User: The target is a Dabb family protein from Saccharopolyspora.

Target sequence: MKHRVHPQDGEVLMTLQHVVAFRFGNEPTDDQLAEMRAGIESLTTIGEARTIRFGPDLTGQRTRGYSHLLLMEFDDEQSLQRYQRDPVHQRFAAWIAAHDVTLLVFDYHLDDRTIIWPKD

Starting minibinder: SSSIVEEKLRELLRAAEEGNDPEEVRQALAELLEALSDDDFDRVREEIRERLKNSPFGGEILDYLFQ

Backbone model:
């Protein structure tokens, strides 16, 4: 008989990782960063993201001017799409567009094909 | 699908098709995004994708929609 494939203990978490890097056209003031943080906090009211993480790059030296990173985790693409069409998200996007902020957006699946577990 | 959304979309498309000025495009985009509802989102996205597929601004505009 063929060998059996045994399920591993612990289910691999199947999520979509949504990563946004921000590059300001001009160095942001403390007030502008506070507005941005408030906008990001408002994204929690949409209720789709499992986690939201936002913060500055540690050194600011190797990111080609991108200074801040937003990391969000969603159940799947449909959850991300509901988040993106939500008016709260669109108001945040409008603020970004109005304040000379350049984006880099990267999405990938966290699954058993992308997780690389350390070996003993 | 309000007449305000259609007006803002028309202005964005004009700015993107005519312009070398990224700031004008971003301001027009900000105004559209302020007016946009979830009912209009898919239609507006598709029109931007089709009308600006050969424009250097098309990809950037979509990045703001999908951030």
């Amino acid at each position: 008989m063929k060998h059996r494939v045994h399920p591993q203990d612990g289910e691999v978490l199947m999520t979509l990782q949504h990563v946004v890097a921000f590059r300001f056209g001009n160095e942001p003031t403390d007030d502008q960063l506070a507005e941005m943080r408030a906008g990001i906090e408002s994204l929690t009211t949409i209720g789709e993201a499992r986690t939201i993480r936002f913060g500055p790059d540690l050194t600011g030296q190797r990111t080609r001017g991108y200074s801040h990173l937003l990391l969000m985790e969603f159940d799947d693409e449909q959850s991300l799409q509901r988040y993106q069409r939500d008016p709260v998200h669109q108001r945040f996007a409008a603020w970004i567009a109005a304040h000379d902020v350049t984006l880099l957006v990267f999405d990938y699946h966290l699954d058993d094909r992308t997780i690389i577990w350390p070996k003993d | 699908s309000s007449s305000i959304v259609e007006e803002k979309l028309r202005e964005l498309l004009r700015a993107a098709e005519e312009g070398n000025d990224p700031e004008e495009v971003r301001q027009a985009l900000a105004e559209l995004l302020e007016a946009l509802s979830d009912d209009d989102f898919d239609r507006v996205r598709e029109e931007i994708r089709e009308r600006l597929k050969n424009s250097p601004f098309g990809g950037e505009i979509l990045d703001y929609l999908f951030q």

Advisor: Every structure and binding outcome here is computed, not measured.

User: True or false: the binder mutation Glu34→Arg favors binding.

Advisor: True, as predicted, and this becomes the best design so far. Glu34 rests against the target's Ala94, while arginine only grazes Ala94 and Ala98. The binder's Arg45 also comes near the like-charged target Arg85, so the contacts don't explain the gain.

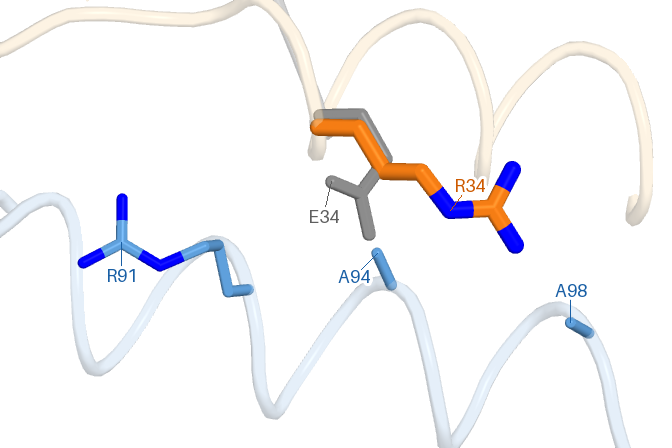
Glu34→Arg, with the old side chain gray, the new one orange, and target Arg91, Ala94 and Ala98 blue. Only one of the repeated predictions is pictured each time, with dashes for its possible hydrogen bonds; the discussion ignores those that don't recur across predictions.

User: Does adding Gln27→Met and Asp63→Glu make a better binder?

Advisor: No, it is predicted to be far poorer. Gln27 hydrogen-bonds to the backbone of target Ala98, and Asp63 brushes target Leu103. The variant cannot be placed reliably. Methionine cannot make that bond, which may matter, but either mutation could be responsible.

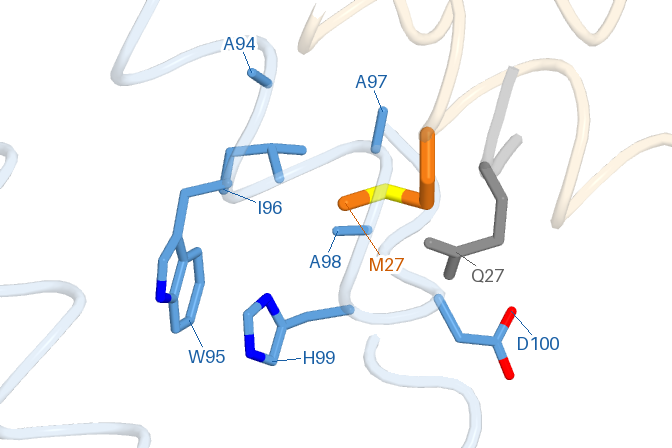
Gln27→Met laid onto the earlier design's pose, beside target Ala94 through Asp100.

User: I'm deciding whether to order Ala30→Lys. Does it bind better or worse?

Advisor: Much worse, by prediction. Ala30, on the binder's second helix, nestles against target Ala94 and Ala98. Lysine yields no dependable complex, suggesting that a long, charged side chain doesn't fit there.

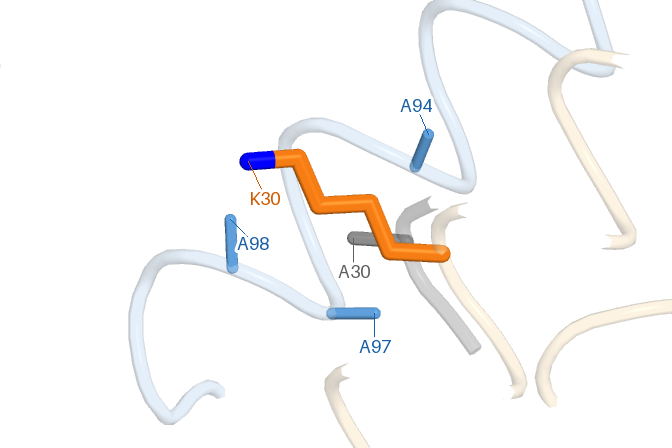
Ala30→Lys beside target Ala94, Ala97 and Ala98.

User: What do Asp38→Glu and Leu65→Phe do to binding?

Advisor: Improvement. The predicted gain is large, and both carry forward. Position 38 lies against target Arg85 before and after, and position 65 still just skims target Gln84 and His89. The binder's Phe66 stops packing against Gln84. These contacts neither explain the gain nor single out a mutation.

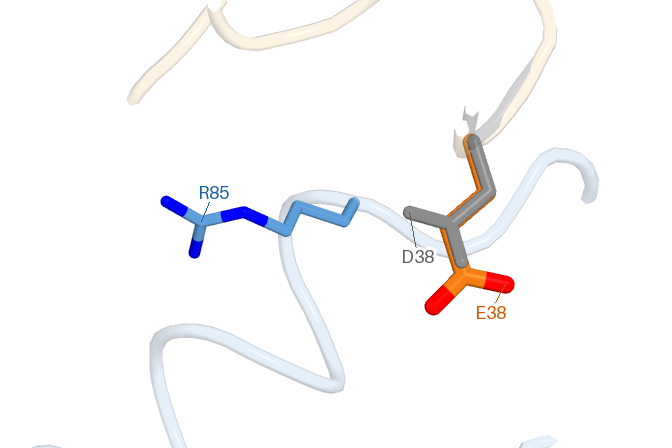
Asp38→Glu beside target Arg85.

User: True or false: Tyr64→Phe with Phe65→Leu improves on the best design so far.

Advisor: False; predicted binding weakens. Phe64 keeps tyrosine's contacts with target Ile96, Ala97 and Leu103 but lacks the hydroxyl that bonds to Val101's backbone. The binder's Arg26 bonds there instead, giving up its salt bridge to target Asp100. Leu65 makes only glancing contact, but it undoes part of the previous round, so the cause is unclear.

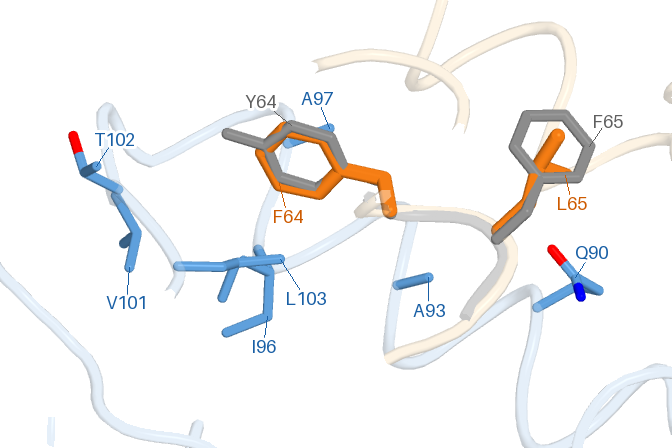
Tyr64→Phe and Phe65→Leu with target Gln90, Ile96, Ala97, Val101 and Leu103.

User: Is the version with Gln27→Val and Arg34→Phe a better binder?

Advisor: No, it is modelled as poorer. Phe34 lies against target Arg91 and Ala94, a fuller contact than arginine's, but Val27 loses the hydrogen bond to target Ala98 and finds no lasting partner. That loss may outweigh the added packing.

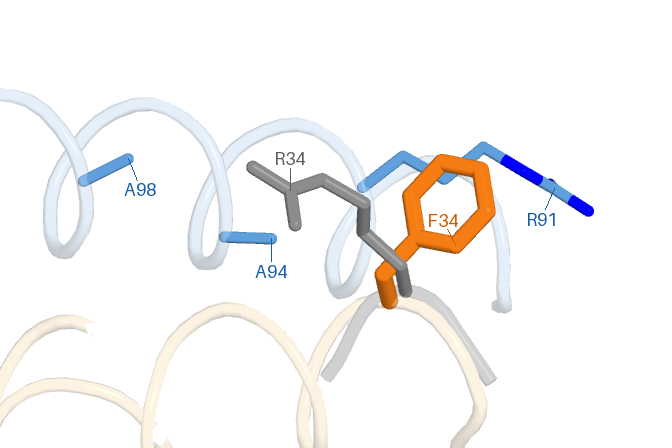
Arg34→Phe beside target Arg91, Ala94 and Ala98.

User: If I order Arg34→Glu with Leu36→Met, should I expect better or worse binding?

Advisor: Worse; predicted binding drops. Glu34 leans on target Arg91, while Met36 loosens leucine's contact with target Gln90. Reversing the first round's mutation probably contributes, and the looser contact may too.

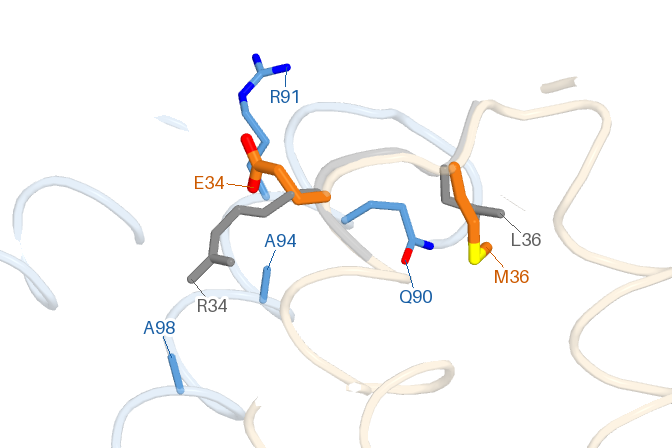
Arg34→Glu and Leu36→Met with target Gln90, Arg91, Ala94 and Ala98.

User: Give me a verdict on the effect of Ala30→Asp with Asp42→Phe.

Advisor: Decline, and a steep one in the prediction. Asp30 keeps target Ala98 but loses Ala94, and puts a charge against a nonpolar patch. Phe42 trades a salt bridge with target Arg85 for packing against Gln81 and Arg85. Either change could be costly.

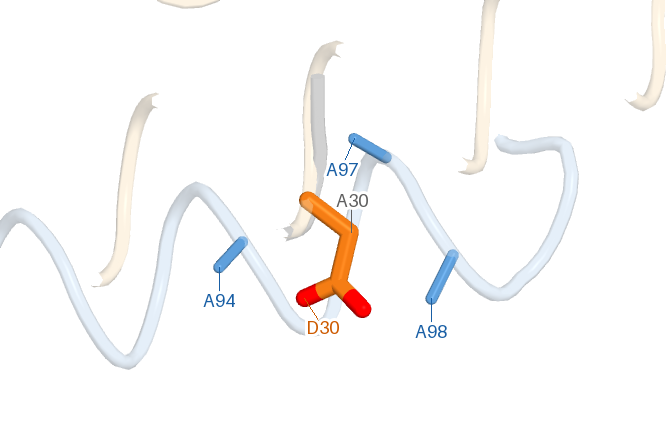
Ala30→Asp beside target Ala94, Ala97 and Ala98.

User: True or false: Ala30→Phe favors binding.

Advisor: False; it is predicted to disfavor binding strongly. The ring still meets target Ala94 and Ala98, but the binder's Leu36 and Gln67 lose their packing with target Gln90 and Ile96, respectively. With lysine and aspartate also faring badly, size is the likely problem: extra bulk may keep the helices from settling together.

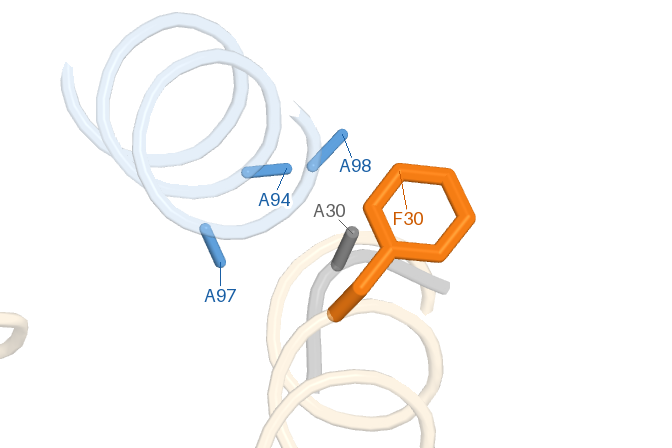
Ala30→Phe beside target Ala94, Ala97 and Ala98.

User: Is the Tyr64→Ser version a better binder than the best design so far?

Advisor: No, it is expected to be poorer. Tyrosine covers target Ile96, Ala97 and Leu103 and bonds to Val101's backbone, whereas serine only grazes His89, Ala93 and Leu103. It seems too small and polar for this hydrophobic surface.

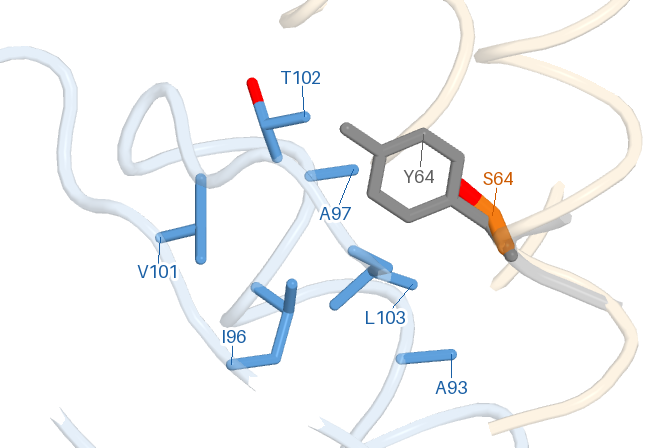
Tyr64→Ser with target Ala93, Ile96, Ala97, Val101 and Leu103.

User: I'm considering ordering Asp63→Pro. Better or worse?

Advisor: Worse; computed binding falls. Proline sits more snugly on target Leu103, and the binder's Phe66 and Gln67 gain backbone hydrogen bonds to target His18 and Tyr83, though Leu36 slips from target Gln90. The contacts don't readily explain the drop. Proline lacks a backbone NH and may strain the binder's fourth helix.

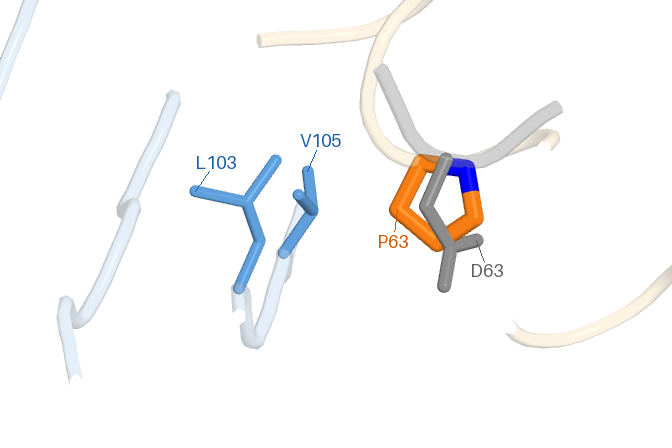
Asp63→Pro beside target Leu103 and Val105.

User: Describe Leu33→Ala with Gln67→Asn.

Advisor: Decline, predicted to be large. Leu33 covers target Ala93 and Ala94, while Gln67 reaches target Phe92, Ala93, Ile96 and Leu103 and bonds through its backbone to His89. Shortening both plausibly removes packing, but the variant's placement is too uncertain to tell.

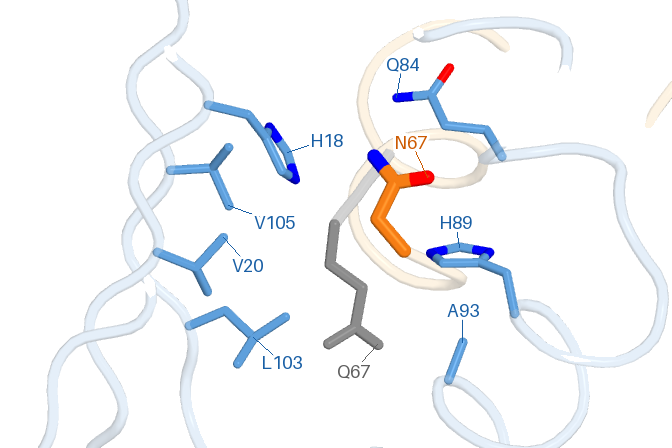
Gln67→Asn with target His18, Val20, His89, Ala93 and Leu103.

User: True or false: Leu36→Lys favors binding.

Advisor: False; predicted binding is far weaker. Leu36, in a binder loop, rests on target Gln90, and lysine gives no trustworthy arrangement of the two proteins. A charge here may disturb that contact or the loop itself.

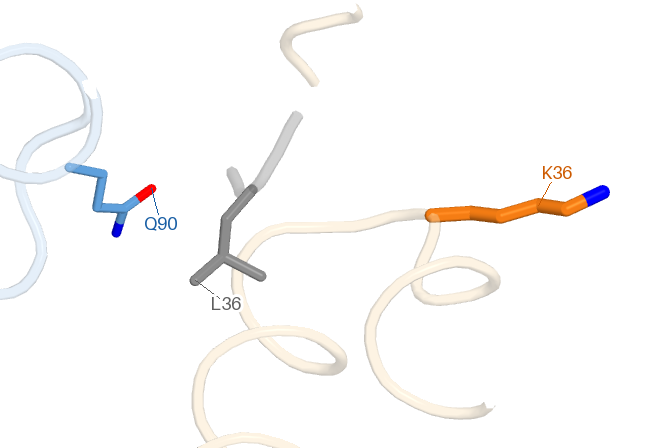
Leu36→Lys laid onto the earlier design's pose, beside target Gln90.

User: Do Gln27→Phe and Asp42→Glu make a better binder?

Advisor: No, a much poorer one is predicted, with no reliable bound structure. Phenylalanine cannot replace Gln27's hydrogen bond to target Ala98. Glutamate keeps Asp42's charge, but its length may suit the salt bridge with target Arg85 less well. Their effects cannot be separated.

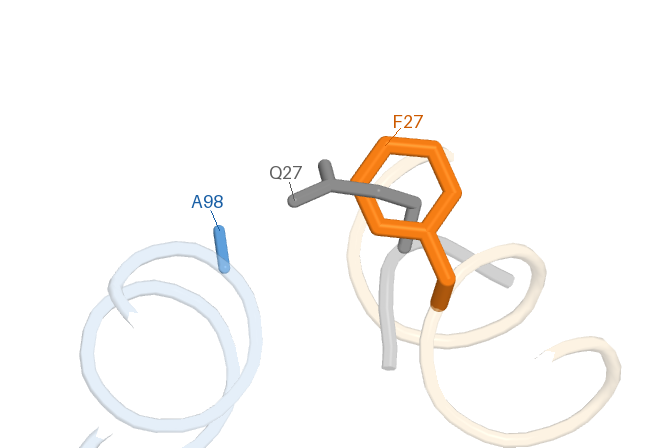
Gln27→Phe beside target Ala98.

User: Before I order Phe41→Leu with Asp42→Tyr, does it bind better or worse?

Advisor: Far worse, according to the prediction. Phe41 spans target Gln84, Arg85 and Gln90, while leucine reaches only Arg85. Tyr42 forfeits the salt bridge and holds no stable contact, and Leu36 loses its packing with target Gln90. Together, the mutations appear to loosen the third helix's hold.

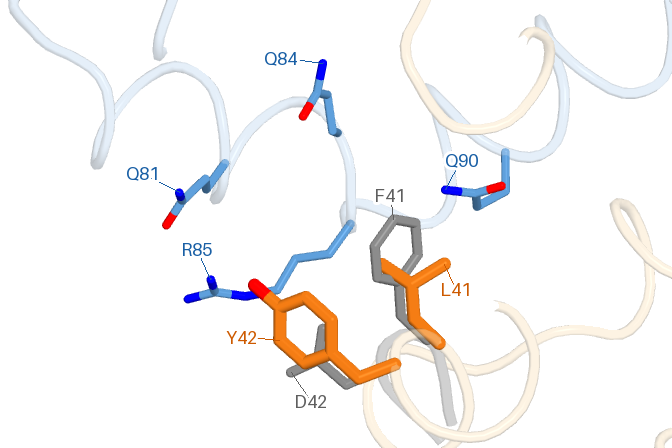
Phe41→Leu and Asp42→Tyr with target Gln81, Gln84, Arg85 and Gln90.

User: What follows from Tyr64→Ile with Gln67→Met?

Advisor: Improvement, as modelled, and both are kept. Ile64 loses the bond to target Val101 but retains Ile96, Ala97 and Leu103 and adds Ala93. Met67 keeps glutamine's contacts and also reaches target Phe22. The binder's Asp63 settles onto Leu103, while Leu36 eases off target Gln90. Nonpolar side chains probably suit this hydrophobic patch, though neither mutation can be credited alone.

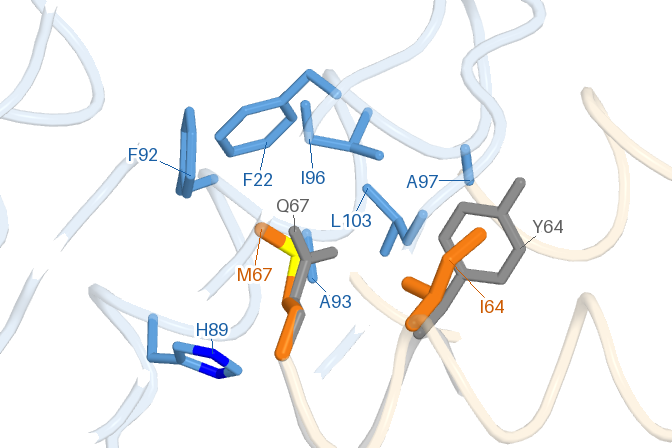
Tyr64→Ile and Gln67→Met with target Phe22, Phe92, Ala93, Ile96 and Leu103.

User: Which design is best overall?

Advisor: The one carrying Glu34→Arg, Asp38→Glu, Tyr64→Ile, Leu65→Phe and Gln67→Met. It is predicted to bind far better than the start, with a confidently modelled interface.

Final sequence: SSSIVEEKLRELLRAAEEGNDPEEVRQALAELLRALSEDDFDRVREEIRERLKNSPFGGEILDIFFM

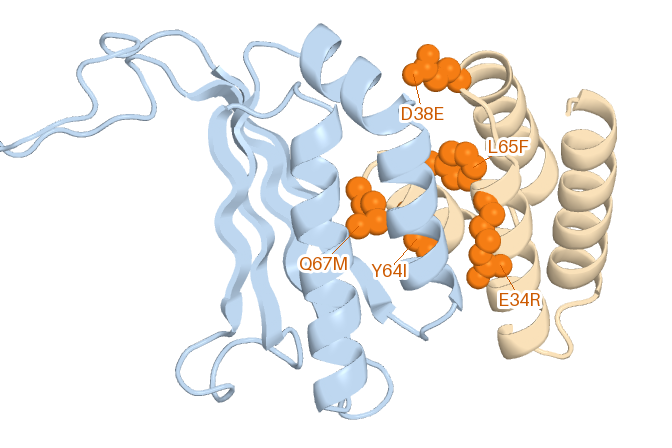
The final complex, with the target pale blue, the binder pale orange and side chains that differ from the start as orange spheres.

User: What does this target want from a binder?

Advisor: The predictions favor sizeable nonpolar side chains at binder positions 64 and 67, covering the target patch around Phe22, Phe92, Ile96 and Leu103. Along the target helix from Ala93 to Ala98, they favor a small Ala30, flanked by Leu33 for packing and Gln27 for a hydrogen bond, although those two change only alongside other mutations.

The binder's Phe41 spreads its ring over target Gln84, Arg85 and Gln90, while Asp42 and Arg26 form salt bridges with target Arg85 and Asp100, respectively. Binder Arg34 and the pairing of Glu38 with Phe65 are also favored, for reasons the contacts leave open.

The predictions argue against bulk at binder position 30, lysine at 36, proline at 63 and serine at 64, and suggest caution in giving up Gln27's hydrogen bond or Asp42's salt bridge.